A nanobody against a type 11 methyltransferase from Prosthecochloris

How does a binder grip a surface that is both greasy and charged? This site on the Prosthecochloris type 11 methyltransferase sets helical leucines, isoleucine and aromatic rings beside a loop of prolines and basic residues. A nanobody must cover the nonpolar parts without stranding polar groups away from water.

The target sequence: MSRNMSQKESFWSRFASDFEKRNNYVAGYREIEFLKYQIAENKNLGTTLELGCGDGVFTEIIASNSEKVVATDWSAEMVEVTRQKFKDNEFIQVKQEDCLNLSFDKNSFDTVFMANLLHVIPNPEKALDECKRILKKDGRMIIVSFTIQGMKSFQKLGMLYRYIRTYGKPPKESRVLTTSNLEELLGKIGFEIKNIDLIGDKVKSVYAIAKM

The starting nanobody: QVQLVESGGGLVQAGGSLRLSCAASGRLSDDGVIGWFRQAPGKEREIVGAIFNDGDDAYYADSVRGRVTISRDYAQNTVYLQMNSLKPEDTAVYYCAALQEFEFFGLLDDDSYDYWGQGTQVTVSS

Modelled complex:
Amino acid sequence: MSRNMSQKESFWSRFASDFEKRNNYVAGYREIEFLKYQIAENKNLGTTLELGCGDGVFTEIIASNSEKVVATDWSAEMVEVTRQKFKDNEFIQVKQEDCLNLSFDKNSFDTVFMANLLHVIPNPEKALDECKRILKKDGRMIIVSFTIQGMKSFQKLGMLYRYIRTYGKPPKESRVLTTSNLEELLGKIGFEIKNIDLIGDKVKSVYAIAKM
Amino acid sequence: QVQLVESGGGLVQAGGSLRLSCAASGRLSDDGVIGWFRQAPGKEREIVGAIFNDGDDAYYADSVRGRVTISRDYAQNTVYLQMNSLKPEDTAVYYCAALQEFEFFGLLDDDSYDYWGQGTQVTVSS
Repeated sequence: MSRNMSQKESFWSRFASDFEKRNNYVAGYREIEFLKYQIAENKNLGTTLELGCGDGVFTEIIASNSEKVVATDWSAEMVEVTRQKFKDNEFIQVKQEDCLNLSFDKNSFDTVFMANLLHVIPNPEKALDECKRILKKDGRMIIVSFTIQGMKSFQKLGMLYRYIRTYGKPPKESRVLTTSNLEELLGKIGFEIKNIDLIGDKVKSVYAIAKM
Repeated sequence: QVQLVESGGGLVQAGGSLRLSCAASGRLSDDGVIGWFRQAPGKEREIVGAIFNDGDDAYYADSVRGRVTISRDYAQNTVYLQMNSLKPEDTAVYYCAALQEFEFFGLLDDDSYDYWGQGTQVTVSS
């Protein structure tokens, strides 16, 4: 067996059956609903790739403004949950993909969407390079990540406690995205940032829109 | 640069109490953290708890189950670890450590801490 217990795929797969409920507990139901409303403001998304779809909590929202969505995750368990969820939706295709080595041809997508992905993968630069490759000219990227930036210390501790209780010790490559470090990362890869904000109330998210 | 000096260790009987002190010199950011770790013989170093620099909010490891309290004296720039109902398994070298800035995923990980004290021995006899 070549895979160890700290591999990102095996870590998240065991939570697939109740992933949305667990995230609602960790981050807050109202905070996630607010984020959904913000994501829904992105119109005319064209052919959209979602990276790290999990159990599809954001997939239907982005699909409502897309011609077609390809929702992807590294976890076969997450893909199966999400495929069953959208089995009757012809505009949503669900596939297993490695965001560090995507199977799609260059210039395939108008939009790439990712929520809560870059903070837990081993090589976020490589994932962004793949996004750059598969995005069409004038394509856009939408990035959302829960963050502790701007939270009060008791809110940070509460969230950390809930995270540990729900998921245990995070993978070693885990990090927190901030407006500053996401801006630096996107600039290093060569994306043009159109918008980057810190949004939310008790739990904050970094919310960024970038273009080629 | 931050320097940390622990004191207050010693020998104590089971069921007893002990207060450790961590005197800090230098400055952490407002988002910084002072943590307490311990290392028992033959074991890996583990977090006991941590306190935020900008307030009195503290994290406590489950292993100390309501037996410890972390507090601060702002005037003396000193953090305290009050330990009650001590057990022989609490025998360890106790370290004070500092994170320059809070790291959500790194709080429990001793490799993430920027500054370390030299440690103070706590021995709990039966």

All structures and outcomes here are computed, so they are plausible but untested. Numbering runs sequentially along each chain rather than following an antibody scheme. Every mutation is in the nanobody, and each mutant is compared with the template, the best design so far.

Does binding survive three CDR2 mutations: aspartate 54 to glycine, aspartate 57 to serine and tyrosine 59 to methionine?

Prediction: No, it weakens. In the template, Asp57 hydrogen-bonds to the target's Ser153 and Phe154 backbone, while Asp54 and Tyr59 only graze the target. The mutant has no reliable pose, and the loss cannot be assigned to one mutation.

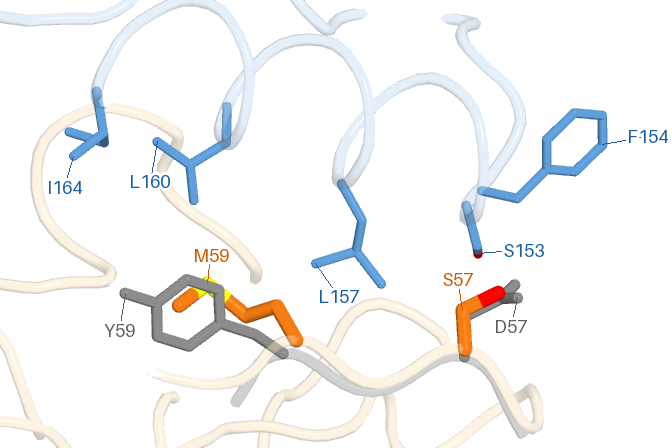
Aspartate 57 to serine and tyrosine 59 to methionine near the target's Ser153, Phe154 and Leu157, with old side chains gray, new ones orange and target residues blue. Only one of the repeated predictions is pictured each time, with dashes for its possible hydrogen bonds; the discussion ignores those that don't recur across predictions.

In your opinion, does changing CDR3's phenylalanine 104 to serine push affinity up or down?

Prediction: Down. Phe104 lies against the target's Ile148, Met159, Leu160 and Tyr163. Small, polar serine probably cannot cover this oily patch, and no dependable pose emerges.

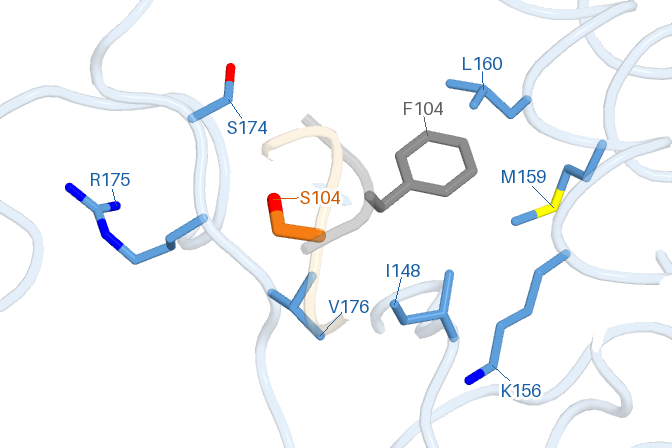
Phenylalanine 104 to serine, with the target's Ile148, Met159 and Leu160.

Is binding impaired by aspartate 54 to threonine and alanine 58 to glutamate in CDR2, with phenylalanine 102 to isoleucine in CDR3?

Prediction: Yes, impaired. Of these residues, only Phe102 makes substantial contact, with the target's Ile148 and Lys156. Losing its flat ring may matter, but the mutant's placement is too uncertain to tell.

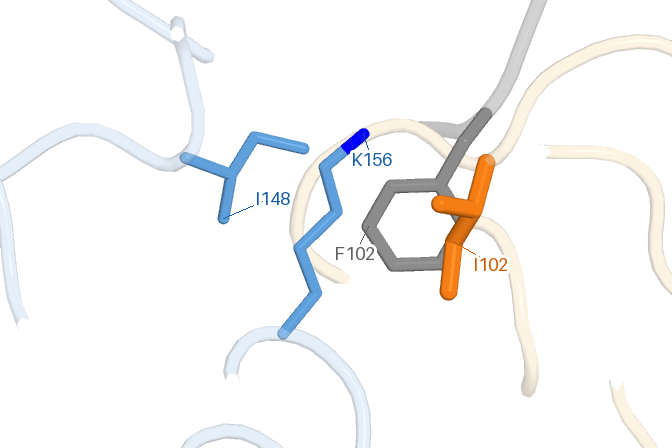
Phenylalanine 102 to isoleucine, with the target's Ile148 and Lys156.

How does changing CDR3's phenylalanine 105 to histidine affect binding?

Prediction: Positively. Phe105 rests among the target's His119, Tyr163, Pro170 and Ser174 through Val176. Histidine instead meets the target's Pro171 and Lys172 and hydrogen-bonds to the backbone of Pro170 and Pro171. Those bonds plausibly help, although the nanobody's Asp31 loses its salt bridge to the target's Lys156. This mutant becomes the template.

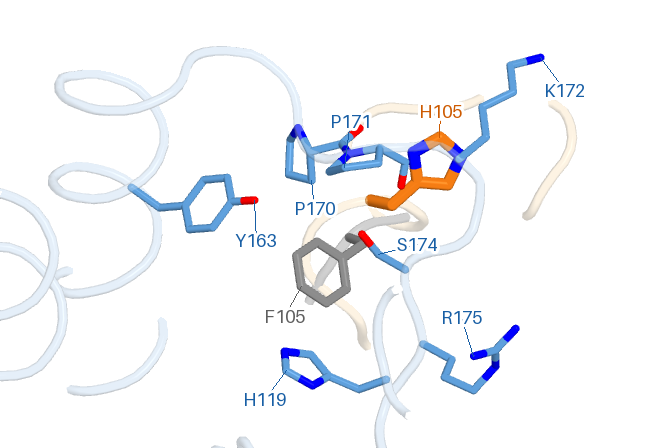
Phenylalanine 105 to histidine, with the target's Tyr163, Pro170, Pro171 and Lys172.

Does binding come through aspartate 109 to tyrosine, in CDR3, intact?

Prediction: Yes, about unchanged. Asp109 has no lasting contact, whereas tyrosine lies against the target's Lys169 and Lys172 and bonds to the Pro170 backbone. The nanobody's Asp31 and Asp111 gain salt bridges, but His105 gives up its own bond to that proline and some packing. Gains and losses seem to cancel, and the template stays.

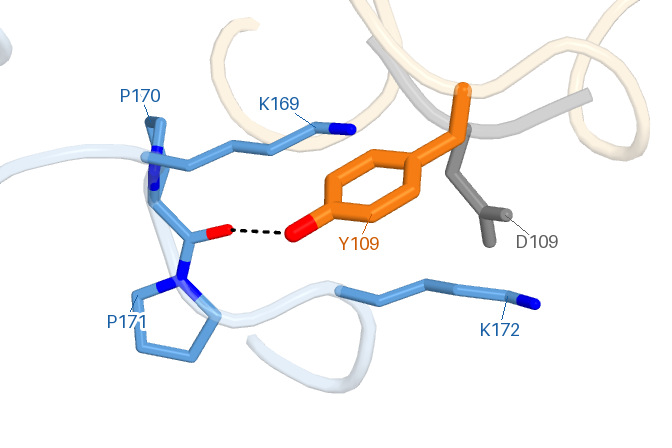
Aspartate 109 to tyrosine, with the target's Lys169 through Lys172.

Would you expect affinity to rise or fall with histidine 105 to tryptophan, glycine 106 to leucine and aspartate 109 to tyrosine, all in CDR3?

Prediction: It rises. The pose shifts, and Trp105 trades histidine's backbone bonds for the target's Ile148, Met159, Leu160, Tyr163 and Pro170, a nonpolar surface suited to a broad ring. Leu106 reaches the target's Lys172, where glycine made no stable contact, and Tyr109 again lies along the lysines. The nanobody's Asp54 gains a salt bridge to the target's Lys156, and Phe102 pairs backbones with the target's Val176.

Tyr109 alone was neutral, so the gain presumably needs at least one of its companions. All three enter the template.

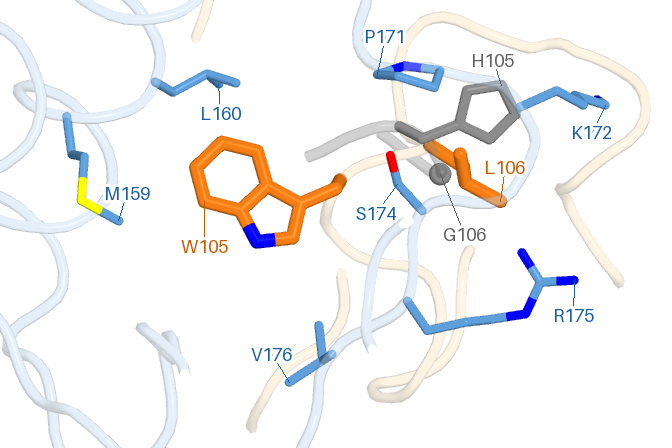
Histidine 105 to tryptophan and glycine 106 to leucine, with the target's Met159, Leu160 and Lys172.

Is binding harmed by tyrosine 109 to tryptophan and serine 112 to phenylalanine, both in CDR3?

Prediction: Yes, severely. Tyr109 fits against the target's Lys169, Pro170 and Lys172, and Ser112 just brushes that last lysine. Two bulkier side chains may crowd this loop, though no trustworthy pose is available to show it.

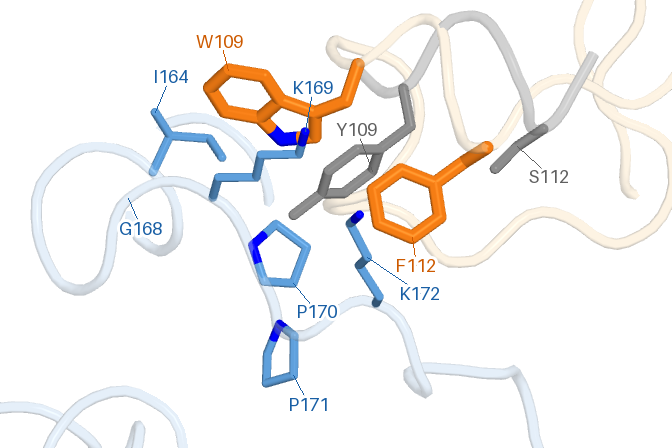
Tyrosine 109 to tryptophan and serine 112 to phenylalanine, with the target's Lys169, Pro170 and Lys172.

What is the effect on binding of changing CDR3's phenylalanine 104 to tryptophan?

Prediction: Strongly negative. In this template Phe104 touches the target's Ile148, and tryptophan adds Met159, Leu160 and Tyr163. Yet the nanobody loses the Asp54 salt bridge, an Asp57 hydrogen bond and the Phe102 backbone pairing. The larger ring may compete with Trp105 for the same patch, so more contact at one position need not mean a better fit.

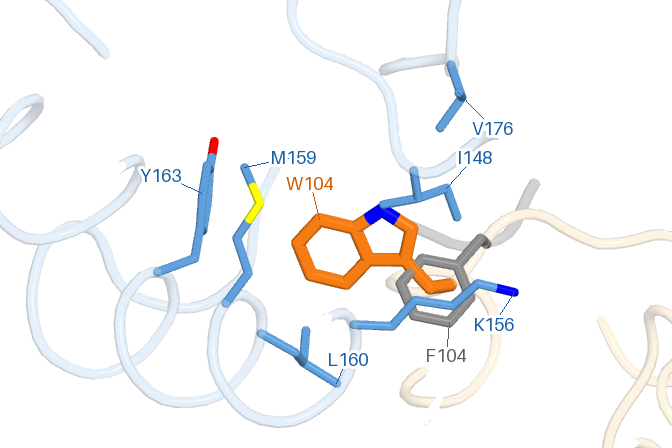
Phenylalanine 104 to tryptophan, with the target's Ile148, Met159, Leu160 and Tyr163.

Does binding withstand phenylalanine 102 to glutamate with tryptophan 105 to phenylalanine, in CDR3?

Prediction: No, it weakens. Glu102 loses the backbone bond to the target's Val176 and only skims Ile148. Phe105 keeps most of tryptophan's partners but no longer reaches the target's Ile148, and the nanobody's Asp54 salt bridge disappears. Either mutation could be responsible.

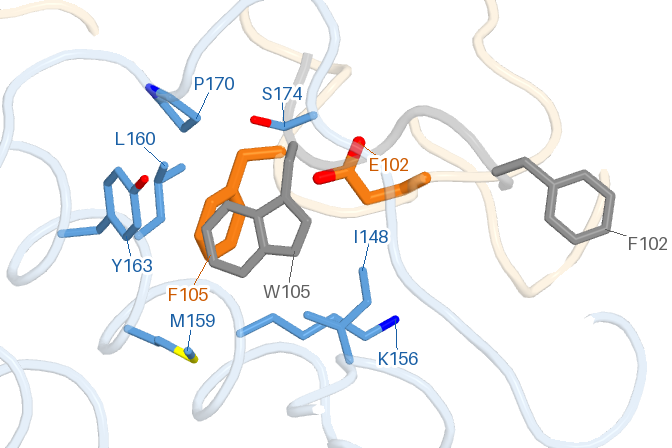
Tryptophan 105 to phenylalanine and phenylalanine 102 to glutamate, with the target's Ile148, Met159 and Tyr163.

Which way would you say affinity moves with aspartate 57 to alanine in CDR2 and glutamate 103 to lysine in CDR3?

Prediction: Up. Ala57 gives up aspartate's hydrogen bonds but still nestles against the target's Ser153, Phe154 and Leu157, perhaps avoiding the cost of burying a charge. Neither residue at 103 holds a contact, so the contacts cannot explain any part it plays. Both mutations join the template, with the credit unresolved.

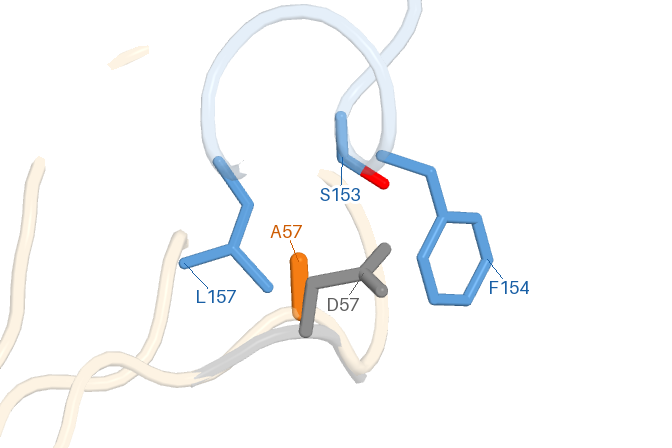
Aspartate 57 to alanine, with the target's Ser153, Phe154 and Leu157.

Is binding impaired by aspartate 56 to glutamate and tyrosine 59 to glycine, in CDR2?

Prediction: Yes, greatly. Asp56 is peripheral, but Tyr59 by now covers the target's Leu160, Tyr161 and Ile164. Glycine removes that cover and makes the backbone more flexible, a likely but unisolated cause. No convincing pose is found.

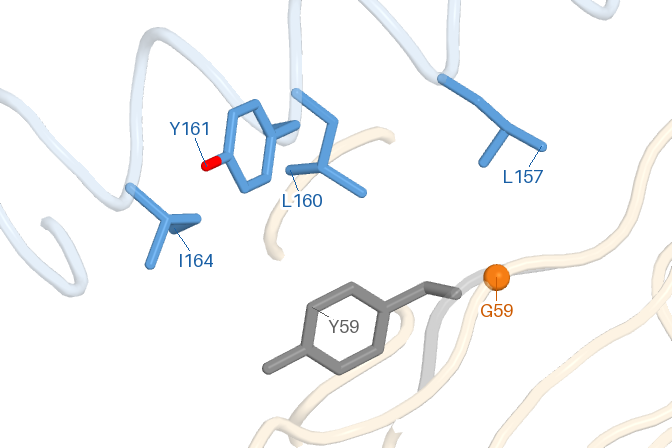
Tyrosine 59 to glycine, with the target's Leu160, Tyr161 and Ile164.

Briefly, what do leucine 106 to glutamine and tyrosine 109 to arginine, in CDR3, do to binding?

Prediction: A large loss. Gln106 swaps packing against the target's Lys172 and Ser174 for a bond to the Ser174 backbone. Arg109 loses tyrosine's packing and hydrogen bond, scarcely reaching the target's Lys172. Its positive charge is probably unwelcome beside lysines.

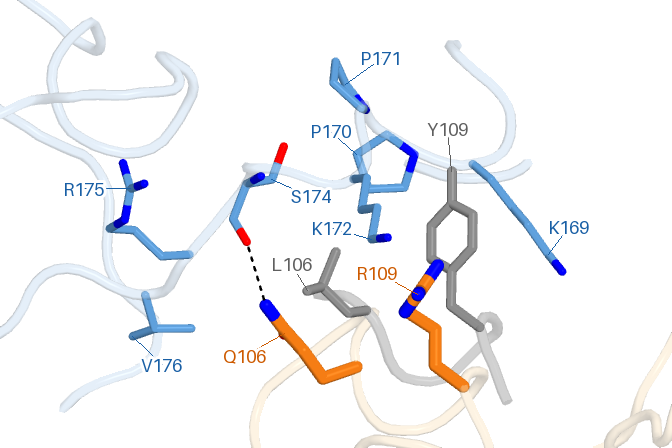
Leucine 106 to glutamine and tyrosine 109 to arginine, with the target's Lys169, Lys172 and Ser174.

Does binding survive alanine 58 to tryptophan in CDR2, with leucine 106 to valine and tyrosine 109 to glutamate in CDR3?

Prediction: No, it weakens sharply. Glutamate might seem to suit the target's lysines, but it removes the ring that lies along them. Valine also shortens the reach at 106, and tryptophan adds bulk where Ala58 grazes the target's Leu157 and Tyr161. Without a credible pose, these possibilities cannot be separated.

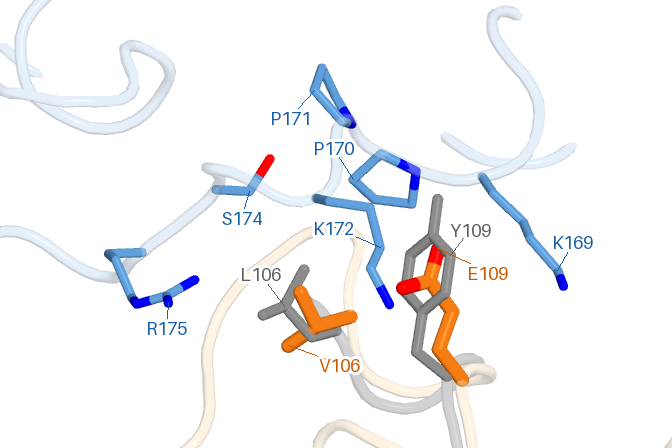
Tyrosine 109 to glutamate and leucine 106 to valine, laid onto the template's pose beside the target's Lys169, Lys172 and Ser174.

Do you think glycine 55 to histidine and alanine 57 to methionine in CDR2, with tyrosine 109 to phenylalanine in CDR3, push affinity up or down?

Prediction: Far down. His55 presses on the target's Ser153, which glycine only skirted, while Met57 loses that contact. Phe109 keeps the target's lysines but not the Pro170 hydrogen bond, and the nanobody's Asp54 salt bridge goes. Crowding in CDR2 and the missing bonds could each contribute.

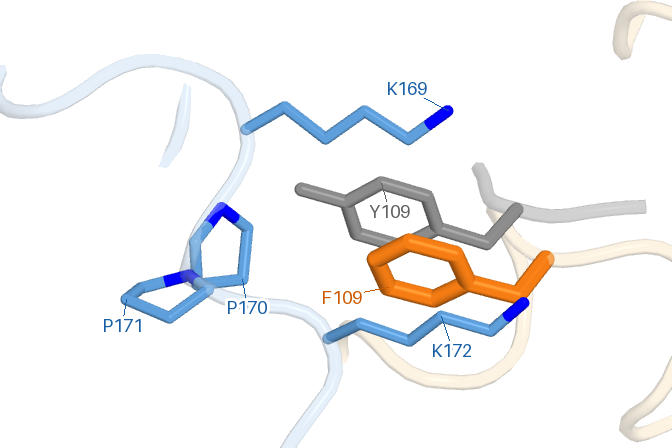
Tyrosine 109 to phenylalanine, with the target's Lys169, Pro170 and Lys172.

Is binding hurt by changing CDR3's leucine 108 to isoleucine?

Prediction: Yes, badly. Leu108 sits against the target's Ile164 and Lys169, and the mutant yields no reliable pose. Isoleucine is equally greasy but branches closer to the backbone, which suggests that shape matters here.

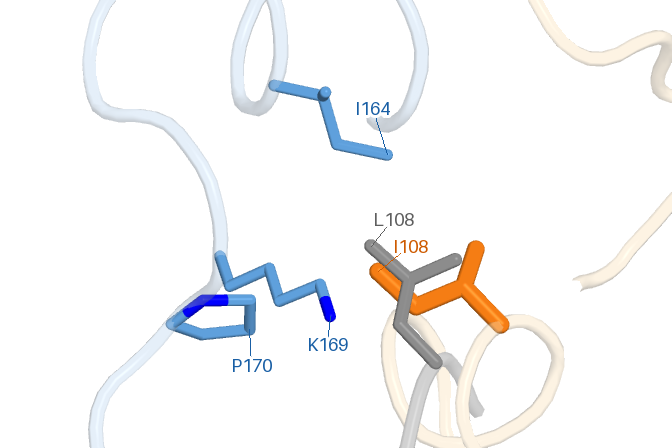
Leucine 108 to isoleucine, with the target's Ile164, Lys169 and Pro170.

The best design carries Ala57, Lys103, Trp105, Leu106 and Tyr109. It has a confidently modelled interface and is predicted to bind far better than the start.

Its sequence: QVQLVESGGGLVQAGGSLRLSCAASGRLSDDGVIGWFRQAPGKEREIVGAIFNDGDAAYYADSVRGRVTISRDYAQNTVYLQMNSLKPEDTAVYYCAALQEFKFWLLLYDDSYDYWGQGTQVTVSS

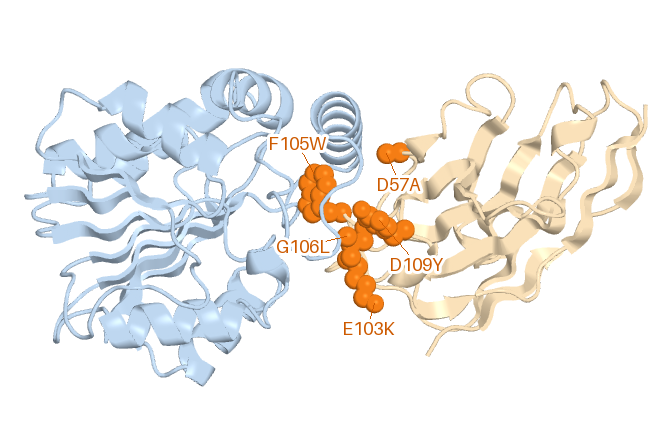
The whole final complex, with the target pale blue, the nanobody pale orange and side chains that differ from the start as orange spheres.

What does this target want? The predictions favor well-fitted nonpolar side chains over its helical surface: Trp105 on the target's Met159, Leu160 and Tyr163, Phe104 on Ile148, and Tyr59 and Leu108 around Ile164. Phe52 and a small Ala57 meet the target's Ser153 and Leu157.

Along the target's basic loop, they favor Leu106, a hydrogen-bonding Tyr109 and backbone pairing from Phe102. The nanobody's Asp31 and Asp54 pair with the target's Lys156, and Asp111 with Lys172.

The clearest things to avoid, each tested alone, are serine or tryptophan at 104 and isoleucine at 108. Mutants that strip the ring from 59 or 102, replace Tyr109, or enlarge residues 55 to 58 are also predicted to bind less well, though each carries other mutations that may share the blame.